# Editing a minibinder against an MmcQ/YjbR family protein

The surface this binder covers combines a helix bearing acidic and hydrophobic side chains, neighbouring strands that present aromatic rings, and a few loops. It belongs to an MmcQ/YjbR family DNA-binding protein from Actinomycetes. The 83-residue minibinder lays its fourth helix across the site, with its first helix alongside. Nothing here has been assayed: structures and effects on binding are all computed predictions.

Target sequence: MAFPSTQERLSHGEPAWFVGGKRMFLMFADHHHDDRVAFWAAAEDGVQRHLLEDQPAAFFLPPYVGARGWIGVWLDRPGVDWDRVELLVDEAWRWIAGPRLVKAHDTQR

Starting binder: NKKKILIQALEEFFEKSGLGALFYEIIDELKAGKEEGKSDEEIFKIFLKIFKKHNKKSSKGKSKRGSTLFIILEILLRVILKQ

Each trial edits the current lead, the best binder so far, and is compared with it.

## Trial 1: Glu74→Val

Glu74→Val scores far below the starting design. In binder helix 4, the glutamate rests against the target's Trp17, close to the like charge of target Glu8. Removing that charge might seem helpful, but the valine variant has no reliable docking position, so there are no new contacts to explain the loss.

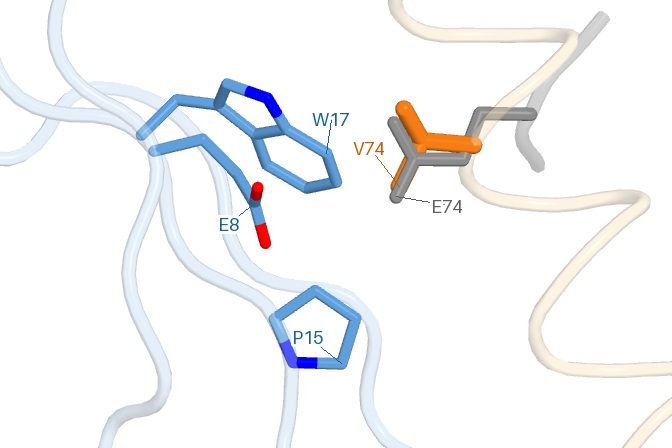
Glu74→Val, with the old side chain gray, the new one orange, and target Glu8, Pro15 and Trp17 blue. Throughout, dashed lines are the polar contacts of just the one model drawn; the text follows the consensus of the predictions, so the two can differ.

## Trial 2: Ile71→His

Ile71→His is predicted to diminish binding sharply. The isoleucine, also in helix 4, sits among the target's Met1, Phe3, Trp17 and Val89. With histidine, the binder cannot be placed with confidence. A polar ring is probably a poor match for both the shape and the chemistry of this hydrophobic patch.

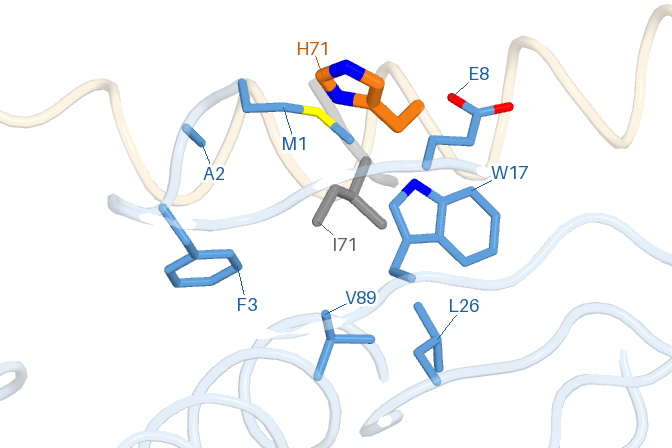
Ile71→His among target residues including Phe3, Trp17, Leu26 and Val89.

## Trial 3: Arg78→Lys

Arg78→Lys scores about level with the starting design and is not kept. Like arginine, lysine reaches from helix 4 to form a salt bridge with target Glu8 and touch Pro15, but it misses target Phe28. Elsewhere, binder Lys2 pairs with target Asp35, and binder Lys64 leaves target His105. These changes may roughly cancel.

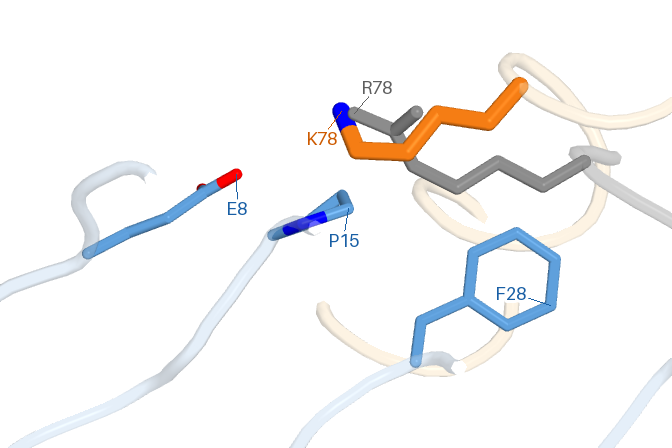
Arg78→Lys beside target Glu8, Pro15 and Phe28.

## Trial 4: Lys64→Gln

Lys64→Gln outperforms the starting design in silico and becomes the current lead. Early in helix 4, the lysine lies against target His105 but brings its positive charge near target Arg94 and Arg109. Glutamine stays against His105, adds a backbone hydrogen bond with it, hydrogen-bonds to target Ser5 and Thr6, and meets target Trp93. Binder Thr68 also picks up target Asp90. Both relief of repulsion and the new polar contacts plausibly help.

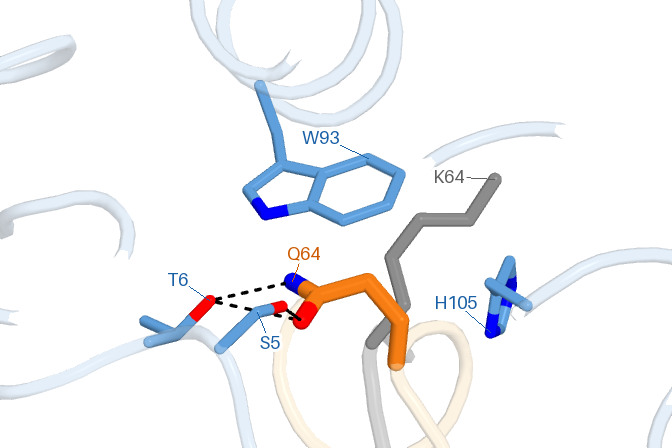
Lys64→Gln with target Ser5, Thr6, Trp93 and His105, the old binder overlaid on the new pose.

## Trial 5: Ile72→His

With Ile72→His, the design is expected to be a much weaker binder than the current lead. The isoleucine joins binder helix 4 to the target helix at Val85, Glu86 and Val89. Histidine trades Val89 for target Trp82, while binder Phe13 loses that tryptophan and binder Gln64 loses target Trp93. The valines probably favor an aliphatic partner over a polar ring.

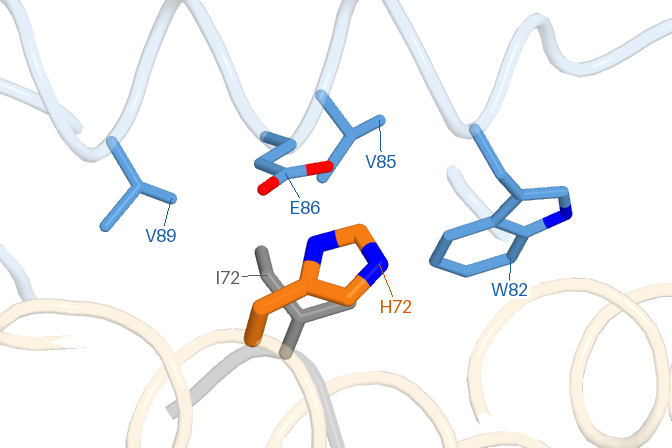
Ile72→His against target Trp82, Val85, Glu86 and Val89.

## Trial 6: Gln64→His

Gln64→His scores below the current lead. Histidine touches target Phe3 and hydrogen-bonds to target Asp90 and His105, but gives up glutamine's links to the target's Ser5, Thr6 and Trp93. The ability to hydrogen-bond is apparently not enough by itself here.

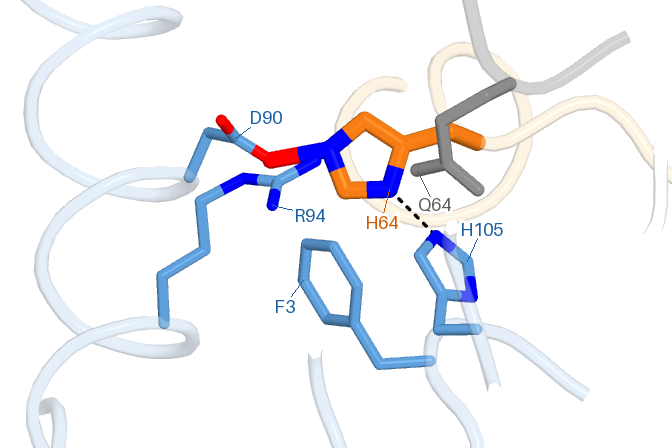
Gln64→His with target Phe3, Asp90, Arg94 and His105, the old binder overlaid on the new pose.

## Trial 7: Gln64→Leu

Gln64→Leu underperforms in silico. Leucine is close to glutamine in size, but its side chain cannot hydrogen-bond and finds no lasting partner on the target. Binder Thr68 also loses target Asp90. A new backbone hydrogen bond between binder Gly66 and target Phe3 seems too little to replace the polar network.

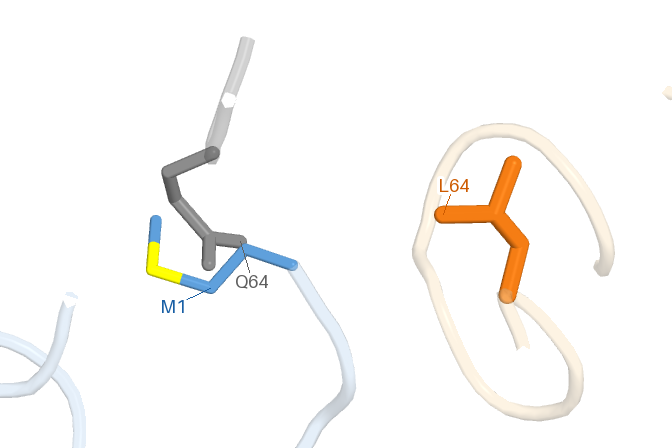
Gln64→Leu with target Met1, the old binder overlaid on the new pose.

## Trial 8: Leu6→Thr

Leu6→Thr is predicted to diminish binding. From binder helix 1, leucine reaches the ring of target Trp82; the shorter, more polar threonine makes no persistent contact. Binder Lys16 also loses its salt bridge to target Glu86, suggesting that the leucine helps seat the rest of its helix.

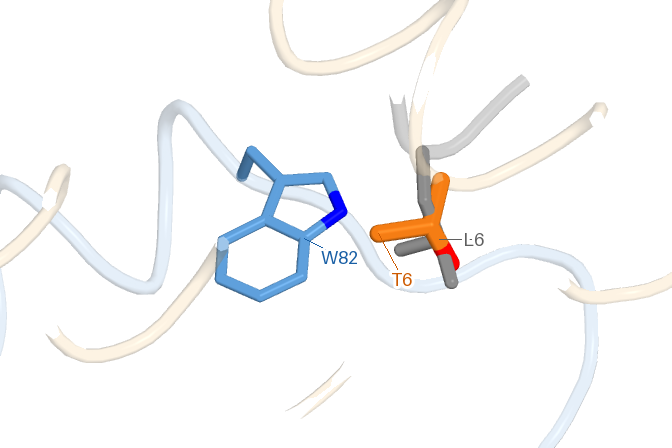
Leu6→Thr beside target Trp82.

## Trial 9: Lys16→His

Lys16→His scores far below the current lead. The lysine, further along helix 1, forms salt bridges with target Asp83 and Glu86. Histidine, usually uncharged, offers them hydrogen bonds instead and touches target Trp82. The binder shifts: its Leu6 and Ala9 leave Trp82, and its Ile5 and Leu6 meet target Asp76. This acidic patch appears to need a full positive charge on a long side chain.

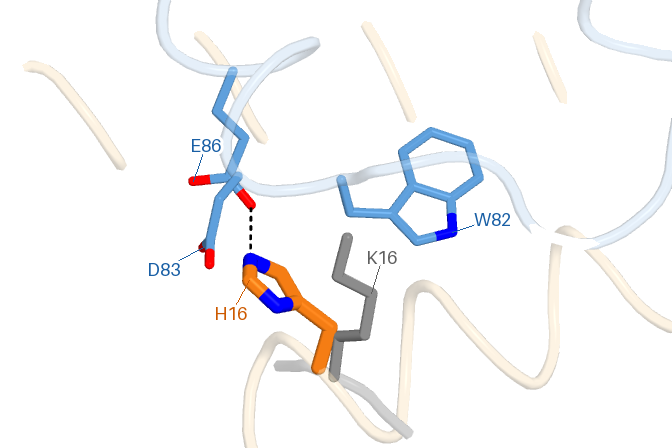
Lys16→His with target Trp82, Asp83 and Glu86, the old binder overlaid on the new pose.

## Trial 10: Ile71→Trp

Ile71→Trp underperforms by a wide margin in silico. In the current lead, isoleucine fits against target Trp17, Phe25 and Val89. Tryptophan keeps these and adds target Ala2, Phe3 and Leu26, but the binder moves, separating its Phe13 from target Glu86 and its Gln64 from target Trp93. The bulky ring likely gains local contact at the expense of the overall fit.

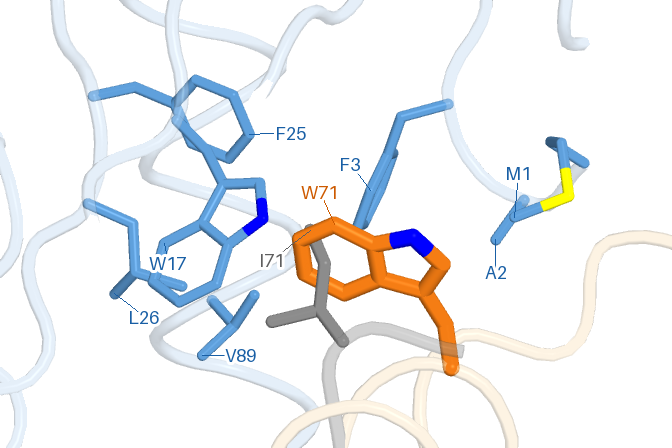
Ile71→Trp among target residues including Phe3, Trp17, Phe25 and Val89.

## Trial 11: Leu76→Lys

The Leu76→Lys variant is expected to be a weaker binder. Either side chain reaches target Trp82 from helix 4, but with lysine, the binder's Leu6, Ala9 and Phe13 all lose that ring. A charge here probably disturbs the hydrophobic cluster that helices 1 and 4 build around the tryptophan.

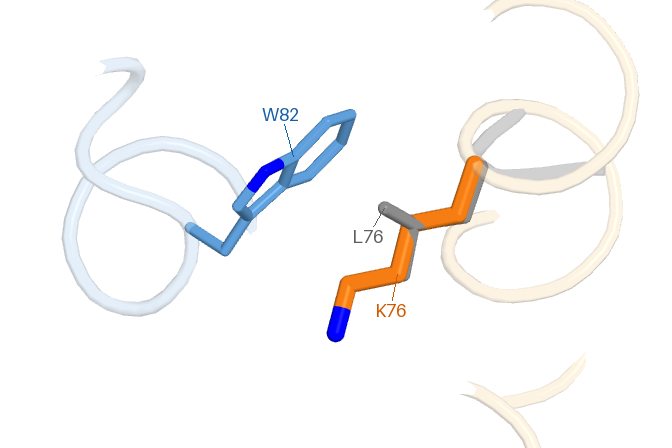
Leu76→Lys against target Trp82.

## Trial 12: Glu74→Ala

Glu74→Ala is predicted to diminish binding greatly. Alanine removes most of the side chain that lies on target Trp17 near Glu8, and, as with valine, no trustworthy pose emerges. Since alanine is very comfortable in helices, valine's poor helix propensity is unlikely to be the whole explanation at this position.

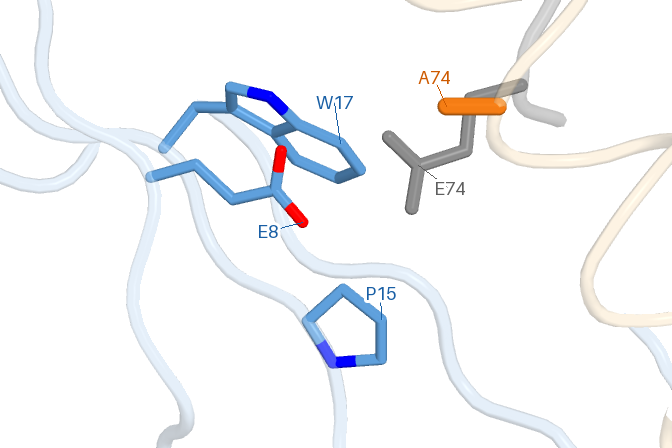
Glu74→Ala near target Glu8, Pro15 and Trp17.

## Trial 13: Gln64→Asn

Gln64→Asn roughly matches the current lead in silico, so glutamine stays. In a shifted pose, the shorter amide touches target Phe3 and hydrogen-bonds to target Asp90 and His105 in place of Ser5 and Thr6. Binder helix 1 gains contacts around target Asp76 and loses others at Glu86. A neutral amide seems to suit position 64, though the contacts do not explain why histidine, with much the same partners, fares worse.

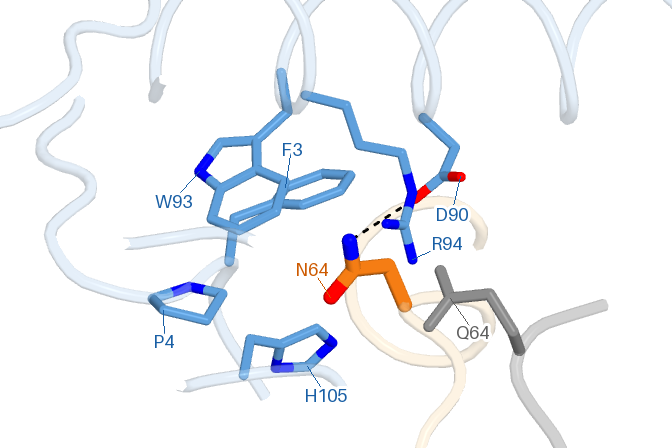
Gln64→Asn with target residues including Phe3, Asp90, Trp93 and His105, the old binder overlaid on the new pose.

## Trial 14: Ile71→Phe

Ile71→Phe is expected to give a far weaker binder. Phenylalanine retains target Trp17 and Val89, loses Phe25, and reaches Met1, Phe3 and Leu26. The binder is displaced again, its Leu6 leaving target Trp82, its Phe13 leaving Glu86 and its Gln64 leaving Trp93. Even a purely hydrophobic ring is disfavored, which points to shape as the constraint.

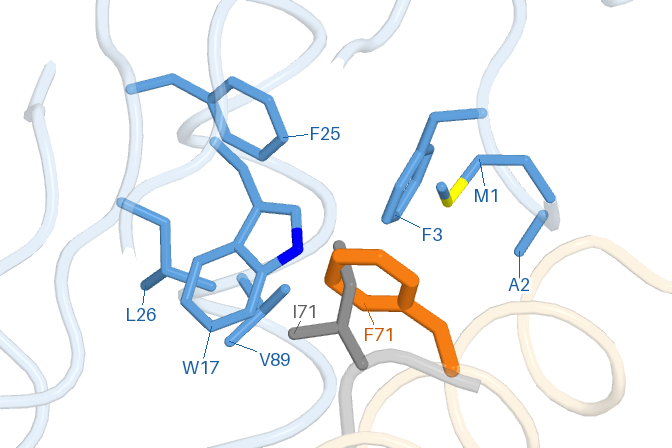
Ile71→Phe among target residues including Phe3, Trp17, Leu26 and Val89.

## Trial 15: Gly66→Ile

Gly66→Ile is predicted to boost binding, and it joins Gln64 in the current lead. Neither glycine nor isoleucine holds a stable contact with the target, and binder Gln64 even loses its backbone hydrogen bond with target His105, so the contacts do not explain the gain. One possibility is that replacing a flexible glycine steadies helix 4 in its bound shape.

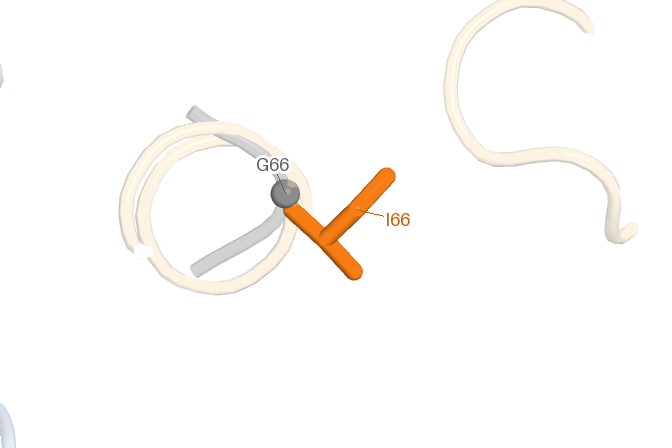
Gly66→Ile, with no target residue near enough to be drawn.

## Trial 16: Ser67→Gly

Ser67→Gly scores below the current lead. The serine only grazes target Thr6, and glycine just brushes target Phe3, so little changes at the interface. The cost may instead come from added backbone flexibility in helix 4, consistent with the result at neighbouring position 66.

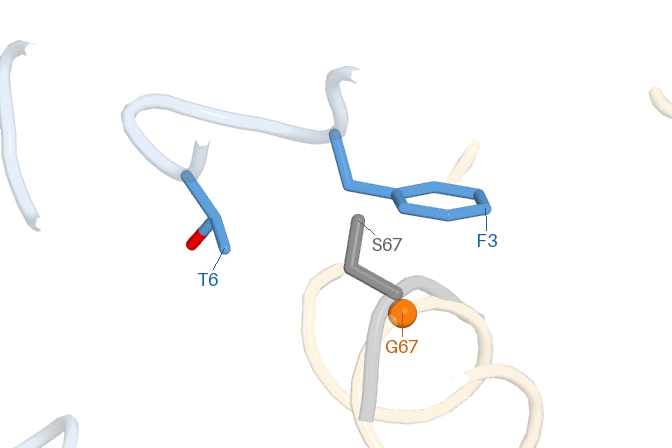
Ser67→Gly near target Phe3 and Thr6.

## Trial 17: Glu74→Arg

Glu74→Arg underperforms heavily in silico. Arginine keeps the contact with target Trp17 and turns the like-charge pairing with target Glu8 into a salt bridge, which looks attractive locally. However, the pose changes: binder Ala9 leaves target Trp82, and binder Lys16 loses its bridge to target Glu86. Given valine and alanine too, glutamate may help organise the binder's own lysine-rich surface, although its target contacts cannot show this.

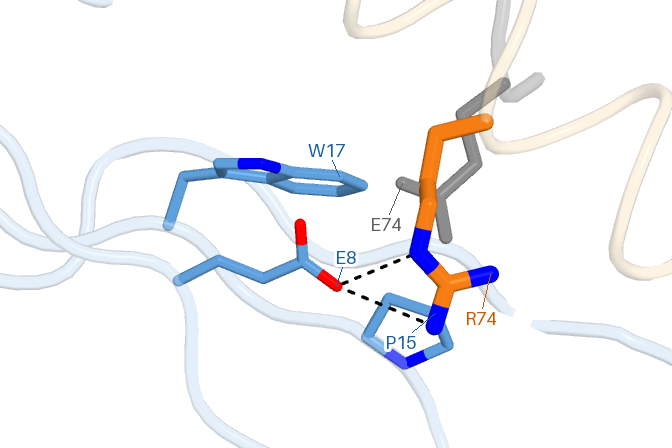
Glu74→Arg beside target Glu8, Pro15 and Trp17.

## Trial 18: Leu6→Val

Leu6→Val is predicted to diminish binding substantially. Valine touches target Asp76 instead of Trp82, and the binder resettles. Its Leu10 meets the tryptophan, but its Ala9 loses that ring and its Lys16 parts from target Glu86. Valine and threonine are both short and beta-branched, so leucine's reach and shape probably matter beyond hydrophobicity alone.

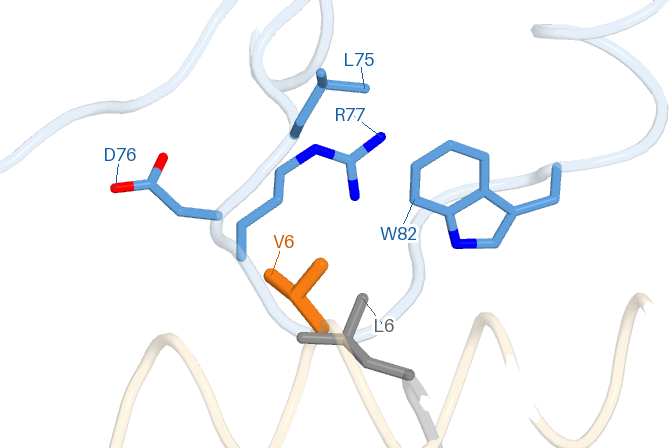
Leu6→Val with target Leu75, Asp76, Arg77 and Trp82.

## The final design: Lys64→Gln and Gly66→Ile

The best design carries Lys64→Gln and Gly66→Ile. It scores far above the starting binder, and its interface is predicted with confidence.

Final binder: NKKKILIQALEEFFEKSGLGALFYEIIDELKAGKEEGKSDEEIFKIFLKIFKKHNKKSSKGKSQRISTLFIILEILLRVILKQ

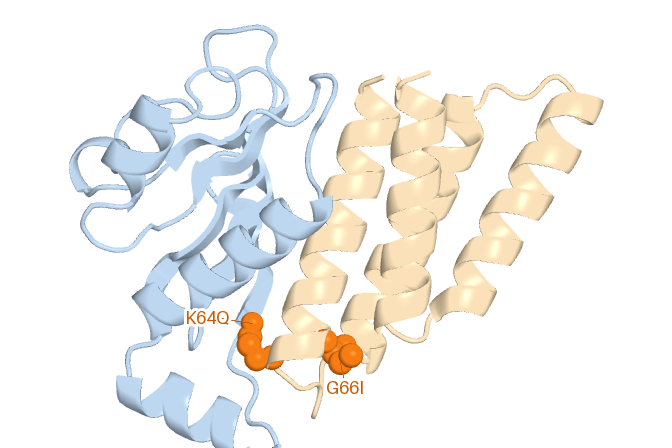
The final complex, with the target pale blue, the binder pale orange, and the side chains from Lys64→Gln and Gly66→Ile as orange spheres.

## What this target wants from a binder

The predictions favor an aliphatic face on binder helix 4. Ile71 fits against target Trp17, Phe25 and Val89, and Ile72 against target Val85 and Val89. Binder Ile75 and Val79, untested here, extend that face over target Phe28. The target's Trp82 gathers the binder's Leu6, Ala9, Phe13, Ile75 and Leu76, with leucine preferred at positions 6 and 76 over the alternatives tried.

Around this core, they favor lysine at binder position 16 facing target Asp83 and Glu86, a neutral amide at 64 near target His105, and either arginine or lysine at 78. Glutamate is preferred at 74 despite the nearby target Glu8. Positions 66 and 67 do better without glycine, although they hardly meet the target in the final design.

The changes to avoid, on these predictions, are rings at binder position 71, histidine at 16 or 72, short branched residues at 6, and lysine at 64 or 76. An added contact or salt bridge deserves caution whenever it comes with helix 1 losing part of its hold on target Trp82 and Glu86.